Our target is the catalytic region of a lytic transglycosylase from Marinobacter, a type of enzyme that cuts the peptidoglycan of bacterial cell walls.

Here is its sequence: MLDLPPPPTVPDDAPQEVVHRLEQPTPLSMECLERVATRYQVHPVILSIVARVEGGWSGAKIENTNGTYDLGLMQINTIHLDFLSQHGITEKMLQNNDCISVGFAAWYIRNVTVNQTARDSMDYFRAIARYHSKNEPYRTRYAERLQAEFTEAFGKQNGGNQ

And here is our starting design, a 93-residue minibinder: MFDNFLKAFSVFSPEQNHETILFLMKLFIFLMAPPMKISKEKLEKLEEIEEKMEEVEEDDDEEFDELFEEFDELLDEYDSGEVMAAILGIDPN

Computed backbone of the complex, before any changes:
């Protein structure tokens, strides 16, 4: 049985000044990226691929057709706010604090992949694709975008017309 | 290969100065080299190049870039399937 670390957490009794500071625009540091990747056991390349597919940016708030929003660098959907409020994470933190944004994404990816026996890379990316949508065909389309982005970053064309 | 690794990370760090590139090289060596089964000989060469690059003056881009190309060329024999298998911890077959 795996003991998974909790998502990013701010103590309930954190001073108001600390909460306010965490809600200010905070670019991602490489130290945070390394810490997050190590803590959640998600490779930083995977985090970068998800970020690139999501197309977010620090401070982003993009409305979806169902009235929810995608927030910040990692485009985290507001459906997660009830859960995250139990961990002291506010909407503005997700929107503006890149370390918190990447940390939640890493936590989520670890949680959806930790007990999956991936047969190949597409199985892994389909598990991650729940980050975007649980429903077909959107889940598979998202996984294909992840695969394509990964191949662009690391691929010599193996299955091409060589 | 490593050049494309840096491009993937541009989403997190749009400006890739010498300090950021060196950090990402160390991250690559620490996280990628063991699962990719990079030979001890090649790993020592990669580490030696990274260490030399740490000694390059911040404004000497020519020397820095020459060493970077040498580092990148040592990784050219690996393909996306090998990298993905390493990242995911699955058999590259």
């Amino acid at each position: 049985m795996l003991d998974l670390p909790p998502p990013p957490t701010v103590p309930d009794d954190a001073p108001q000044e600390v909460v306010h500071r965490l809600e200010q625009p905070t670019p991602l540091s490489m130290e945070c990226l390394e810490r997050v990747a190590t803590r959640y056991q998600v490779h930083p390349v995977i985090l970068s691929i998800v970020a690139r597919v999501e197309g977010g940016w620090s401070g982003a708030k993009i409305e979806n057709t169902n009235g929810t929003y995608d927030l910040g660098l990692m485009q985290i959907n507001t459906i997660h706010l009830d859960f995250l409020s139990q961990h002291g994470i506010t909407e503005k933190m997700l929107q503006n604090n890149d370390c918190i944004s990447v940390g939640f994404a890493a936590w989520y990816i670890r949680n959806v992949t930790v007990n999956q026996t991936a047969r190949d890379s597409m199985d892994y990316f389909r598990a991650i694709a729940r980050y975007h949508s649980k429903n077909e065909p959107y889940r598979t389309r998202y996984a294909e975008r992840l695969q394509a982005e990964f191949t662009e970053a690391f691929g010599k064309q193996n299955g091409g017309n060589q | 290969m490593f050049d494309n690794f840096l491009k993937a990370f541009s989403v997190f760090s749009p400006e890739q100065n010498h300090e950021t590139i060196l950090f990402l090289m160390k991250l690559f060596i620490f996280l990628m080299a063991p699962p990719m089964k990079i030979s001890k000989e090649k790993l020592e060469k990669l580490e030696e190049i990274e260490e030399k690059m740490e000694e390059v003056e911040e404004d000497d881009d020519e020397e820095f870039d020459e060493l970077f190309e040498e580092f990148d060329e040592l990784l050219d024999e690996y393909d996306s399937g090998e990298v993905m298998a390493a990242i995911l911890g699955i058999d590259p077959n």

The site is mostly helical and largely hydrophobic. The binder's first helix lies against target residues including Leu33, Val45 and Ala51. Its second helix meets the target's Met30, His43 and Pro44, and its fifth reaches the target's Tyr124, Phe150 and Phe154.

All the structures and binding effects here are computed predictions, not measurements. Each trial mutates the best design so far, which we call the reference.

## Trial 1: Positions 31 and 83

We begin by changing the binder's leucine 31 to isoleucine and valine 83 to alanine. What this produces is weaker predicted binding. In the reference, Leu31 rests against the target's Pro44, and Val83 against the target's Phe150 and Phe154. The variant cannot be placed reliably, so its contacts are unknown. Alanine offers less hydrophobic surface and isoleucine branches closer to the backbone, but this trial cannot separate those effects.

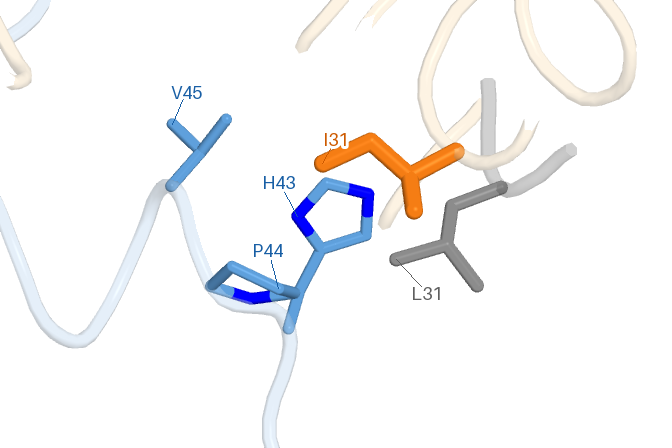
Leucine 31 to isoleucine near the target's His43, Pro44 and Val45, with the old side chain gray, the new one orange and target residues blue. These views use one predicted model apiece and draw its polar contacts as dashes; a bond that most other predictions lack is treated as absent in the text.

## Trial 2: Position 31

For leucine 31 to phenylalanine, predicted binding is steady. The larger ring keeps the contact with the target's Pro44 and also reaches its Ala37 and His43, while contacts elsewhere come and go. Touching more of the target brings no clear benefit here, and the starting design remains the reference.

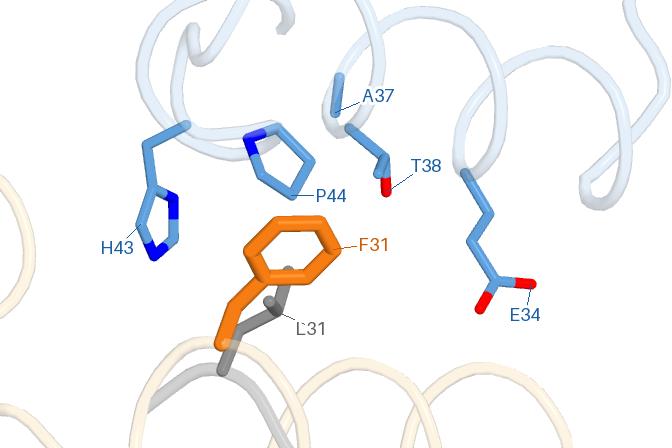
Leucine 31 to phenylalanine, with the target's Ala37, His43 and Pro44.

## Trial 3: Positions 13 and 31

Once we combine serine 13 to tyrosine with leucine 31 to phenylalanine, the binder is expected to grip far more tightly than the reference does. Ser13, in the loop after the binder's first helix, only grazes the target's Met30. Tyrosine lies against the target's Leu28, Met30 and Leu33 and hydrogen-bonds to the backbone of its Ser29.

Binder Phe31 makes the same contacts as when it changed little on its own, so the gain points to Tyr13, probably because its ring covers a hydrophobic patch that serine cannot. Both mutations are carried forward.

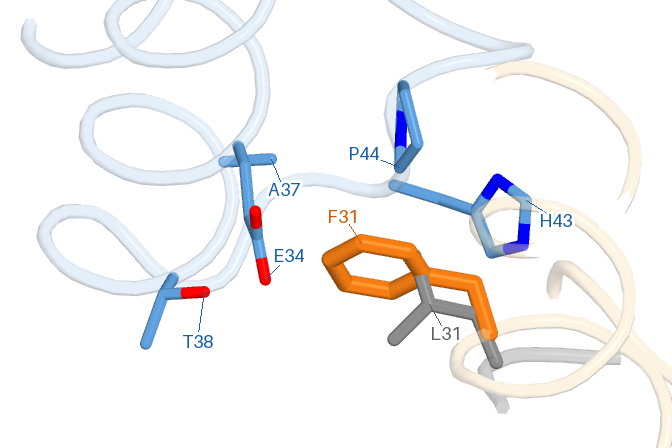
Leucine 31 to phenylalanine in this pair of mutations, beside the target's Ala37, His43 and Pro44.

## Trial 4: Positions 5 and 87

Next come phenylalanine 5 to arginine and isoleucine 87 to glutamine. The predicted result is much weaker binding. In the reference, binder Phe5 touches the target's Val45 and Phe154, while binder Ile87 nestles among the target's His43, Val45, Ile46 and Phe150. No trustworthy arrangement emerges for the variant. Burying charged or polar groups on these greasy surfaces is probably costly, though we cannot apportion the loss. We keep neither mutation.

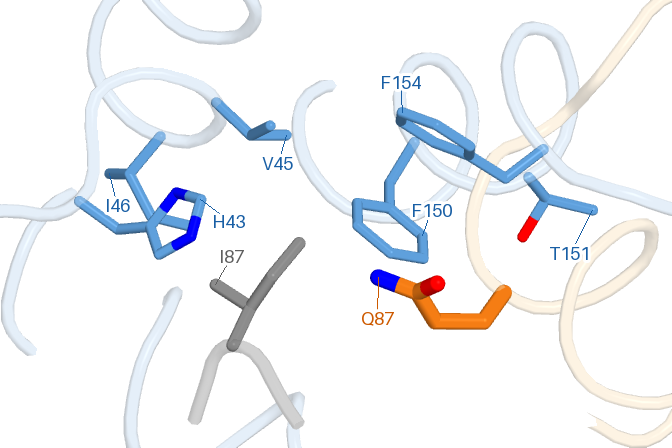
Isoleucine 87 to glutamine, with the variant overlaid on the reference's pose, near the target's His43, Val45, Ile46 and Phe150.

## Trial 5: Positions 9 and 23

For phenylalanine 9 to aspartate together with phenylalanine 23 to valine, computed binding is far lower. Binder Phe9 covers the target's Leu33, Pro44, Val45 and Ser48, and binder Phe23 leans on the target's Met30. Where the variant sits is uncertain. Aspartate would bring a charge to a mostly nonpolar surface, and valine has a shorter reach, so either could be responsible. The reference stands.

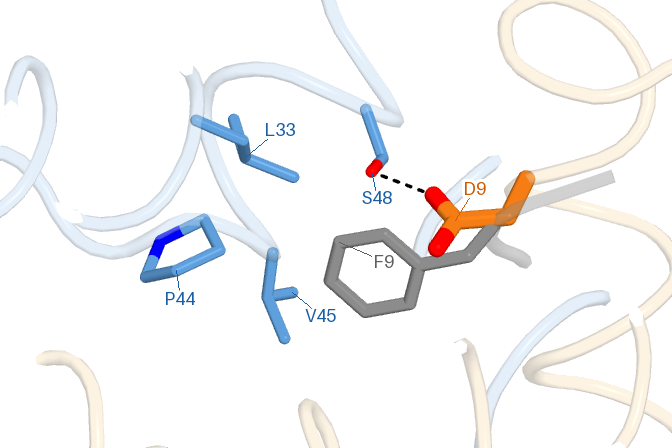
Phenylalanine 9 to aspartate, with the target's Leu33, Pro44, Val45 and Ser48.

## Trial 6: Position 31

Once we change phenylalanine 31 to isoleucine, the modelled grip is about as tight as the reference's. Isoleucine gives up the target's Ala37 but still meets its His43 and Pro44. That tolerance hints that valine 83 to alanine caused the loss in trial 1, although the surrounding design now differs. We keep Phe31.

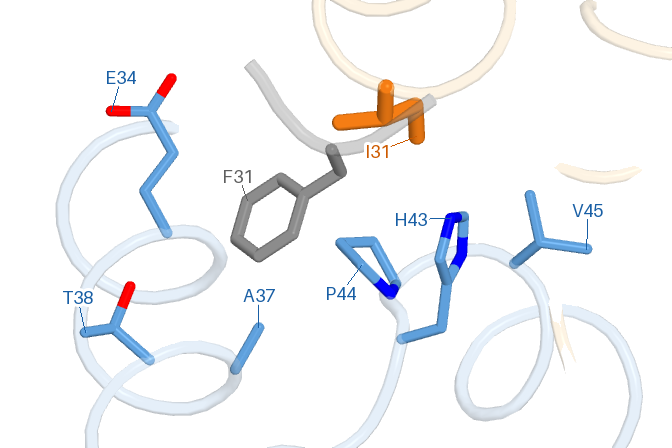
Phenylalanine 31 to isoleucine, near the target's Ala37, His43 and Pro44.

## Trial 7: Position 90

What isoleucine 90 to lysine produces is essentially unaltered predicted binding. In this binder loop, isoleucine rests against the target's Ala118 and Asp120, whereas lysine hydrogen-bonds to the target's backbone at Ala118 and Arg119. One kind of contact may simply compensate for the other. Ile90 stays.

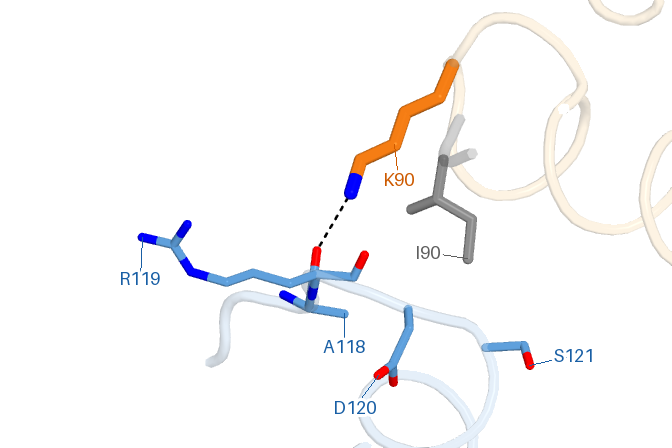
Isoleucine 90 to lysine, beside the target's Ala118, Arg119 and Asp120.

## Trial 8: Position 13

For tyrosine 13 to histidine, predicted binding is much lower. Tyrosine spans the target's Leu28, Met30 and Leu33 and bonds to its Ser29 backbone, while the histidine variant has no dependable placement. Histidine is aromatic too, but it is smaller and more polar, so a ring alone seems insufficient for this patch. We retain Tyr13.

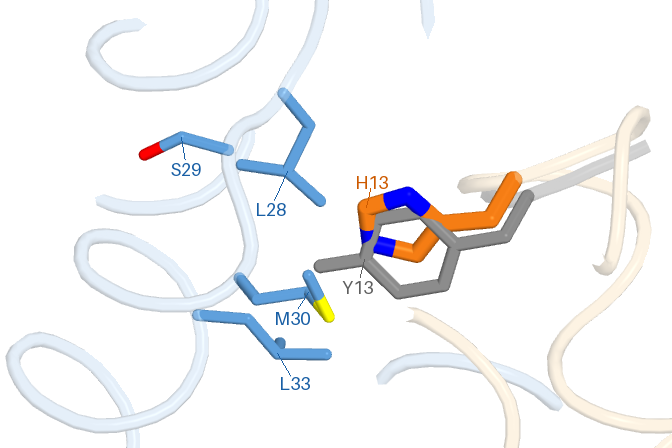
Tyrosine 13 to histidine, with the target's Leu28, Ser29, Met30 and Leu33.

## Trial 9: Positions 30 and 31

Once we change phenylalanine 30 to lysine and phenylalanine 31 to lysine, the binder is predicted to hold on more tightly than the reference does. On the binder's second helix, Phe30 merely brushes the target's Thr38, whereas Lys30 forms a salt bridge with the target's Glu34. Next door, Lys31 loses the ring's contact with the target's Ala37, stays against its Pro44, and makes a backbone hydrogen bond to its His43.

Trading an underused ring for a complementary charge is a plausible explanation, though this trial tests only the pair. Both lysines enter the reference.

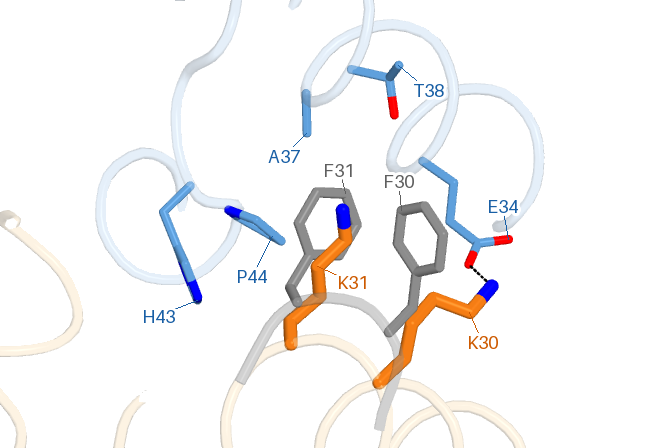
Phenylalanines 30 and 31 to lysine, with the target's Glu34, Thr38, His43 and Pro44.

## Trial 10: Position 19

Changing glutamate 19 to isoleucine leaves computed binding about where it was. Either side chain only skims the target's Met30, so the added hydrophobic surface probably has little to bury itself against. New contacts elsewhere make no evident difference, and we keep Glu19.

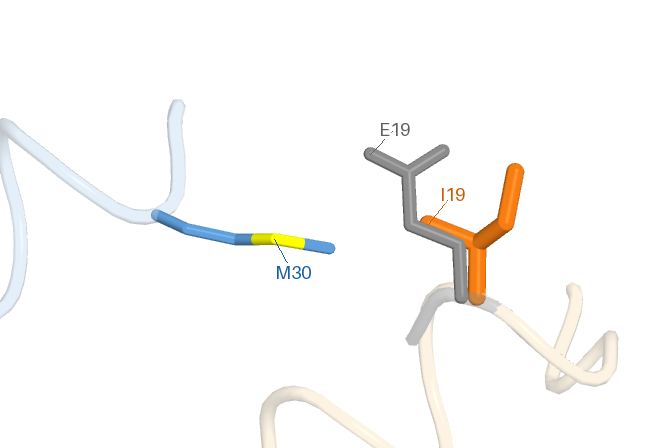
Glutamate 19 to isoleucine, near the target's Met30.

## Trial 11: Positions 12 and 32

For phenylalanine 12 to methionine with methionine 32 to tyrosine, modelled binding is lower. Binder Phe12 fills a target pocket lined by Leu28, Leu33, Leu47, Ser48, Ala51, Leu73, Met74 and Val102. Methionine occupies the same pocket but misses its Leu73 and Met74. Binder Tyr32 keeps Met32's contact with the target's Phe154 and adds packing and a hydrogen bond at the target's Val45.

Poorer filling of the pocket may outweigh those additions, but neither mutation is tested alone, and other hydrogen bonds shift too. Both are set aside.

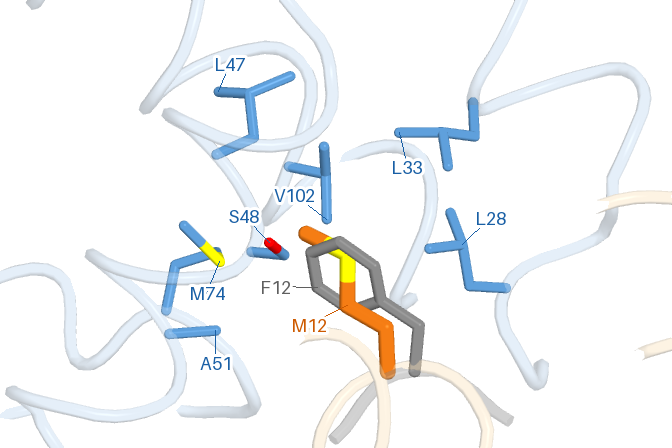
Phenylalanine 12 to methionine, among the target's Leu28, Leu33, Leu47, Met74 and Val102.

## Trial 12: Position 35

Once proline 35 becomes valine, the expected grip is tighter than the reference's. Neither residue makes lasting contact with the target, so direct contacts do not explain this. Elsewhere, binder Ser10 gains a hydrogen bond to the target's Arg52, and binder Met84 and Leu88 reach the target's Phe154 and Phe150, respectively. Binder Leu27 leaves the target's Pro44.

Proline lacks the backbone hydrogen that helices use for bonding, so replacing it may let the binder's second helix settle differently. Val35 is carried forward.

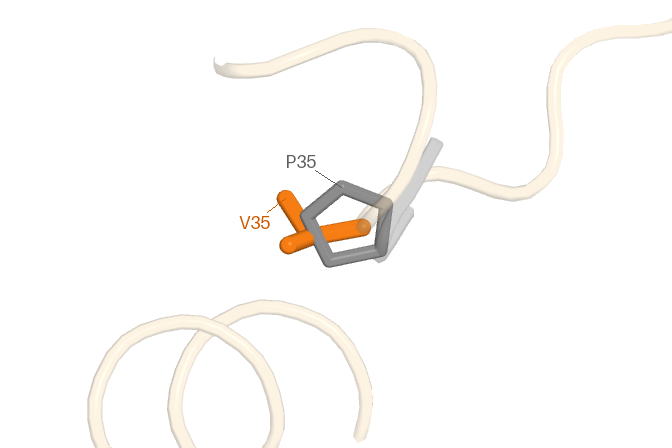
Proline 35 to valine, with no target residue close enough to draw.

## Trial 13: Position 81

What glycine 81 to glutamate gives us is much the same predicted binding. This position on the binder's fifth helix has no persistent target contact before or after. Glutamate generally suits helices better than glycine, but no benefit appears here, and Gly81 stays.

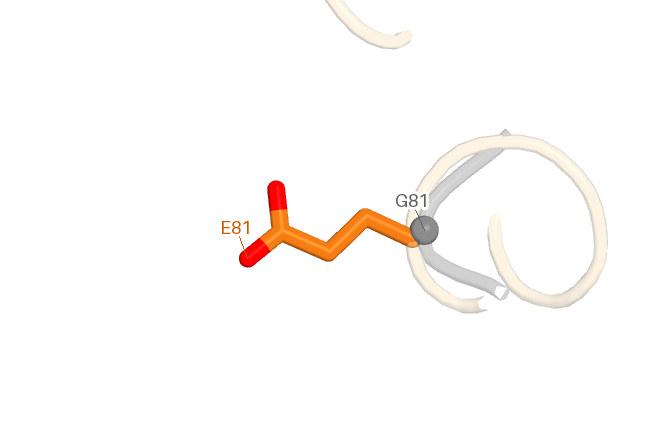
Glycine 81 to glutamate, with no target residue near enough to show.

## Trial 14: Positions 23 and 76

For phenylalanine 23 to isoleucine plus aspartate 76 to glycine, predicted binding is lower. Binder Phe23 touches the target's Met30 and Glu34, while isoleucine reaches only Met30. Binder position 76 has no stable target contact in either design, and the first helix sheds some contacts. The smaller side chain at 23 could be responsible, as could a loop loosened by glycine. The reference is unchanged.

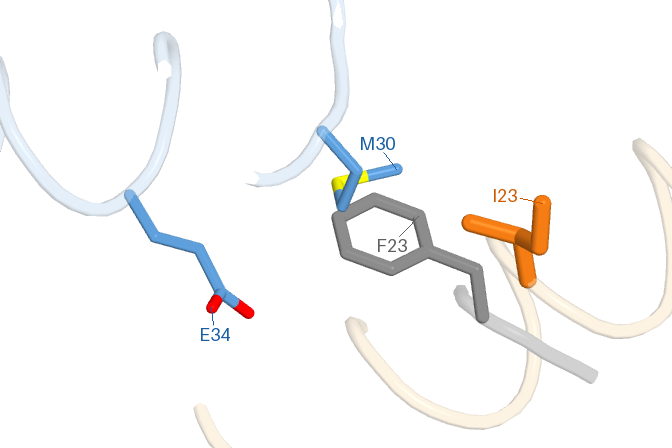
Phenylalanine 23 to isoleucine, beside the target's Met30 and Glu34.

## Trial 15: Positions 31 and 81

With lysine 31 to phenylalanine and glycine 81 to glutamate, the binder is expected to grip about as tightly as the reference does. Phe31 keeps the backbone hydrogen bond to the target's His43 and lies against its Ala37, His43 and Pro44. Binder Glu81 again finds no lasting partner. Since Glu81 changed little alone, Lys31 looks dispensable, which suggests that Lys30 supplied the gain in trial 9. We adopt neither mutation.

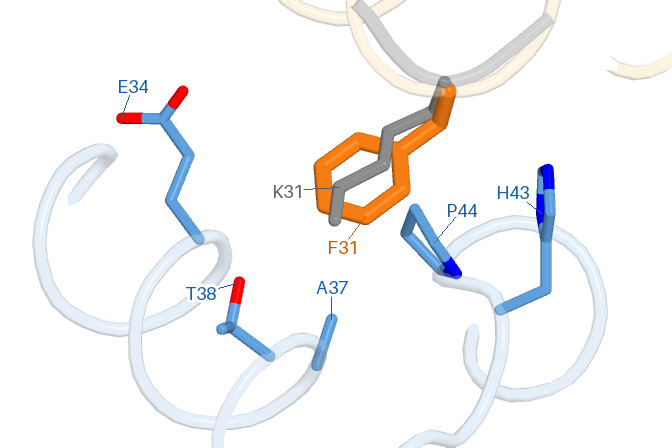
Lysine 31 to phenylalanine, with the target's Ala37, His43 and Pro44.

## Trial 16: Position 90

Changing isoleucine 90 to valine produces no clear change in computed binding. Both side chains touch the target's Ala118 and Asp120, so isoleucine's extra carbon apparently contributes little. The reference keeps Ile90.

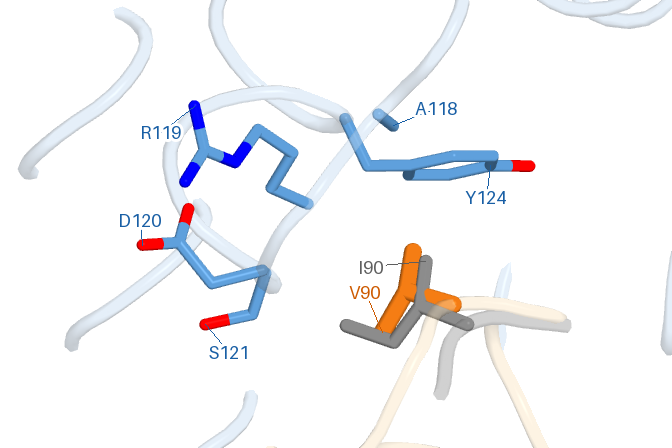
Isoleucine 90 to valine, near the target's Ala118, Asp120 and Tyr124.

## The overall design

Our best design is the reference from trial 12, predicted to bind far more tightly than the start. It carries serine 13 to tyrosine, phenylalanine 30 to lysine, leucine 31 to lysine and proline 35 to valine.

Here is its sequence: MFDNFLKAFSVFYPEQNHETILFLMKLFIKKMAPVMKISKEKLEKLEEIEEKMEEVEEDDDEEFDELFEEFDELLDEYDSGEVMAAILGIDPN

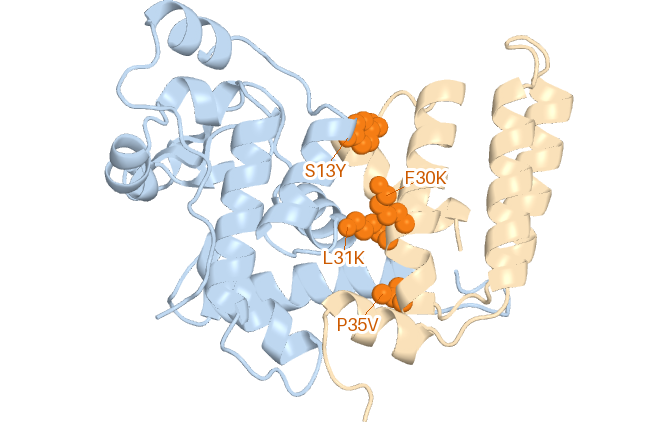
The whole final complex, with the target pale blue, the binder pale orange and side chains that differ from the start as orange spheres.

So what does this target want? Most clearly, the predictions favor tyrosine at binder position 13, covering the target's Leu28, Met30 and Leu33 while bonding to its backbone. They also favor phenylalanines at binder positions 5, 9, 12 and 23 and branched hydrophobic residues at 83 and 87, although that evidence comes from paired mutations.

Around this core, they favor lysine at binder position 30, opposite the target's Glu34, and valine over proline at binder position 35. Binder positions 19, 31, 81 and 90 appear to accept charged and uncharged residues alike. The changes to avoid, on these predictions, are serine or histidine at 13, and smaller, polar or charged side chains where the binder covers the target's hydrophobic surface.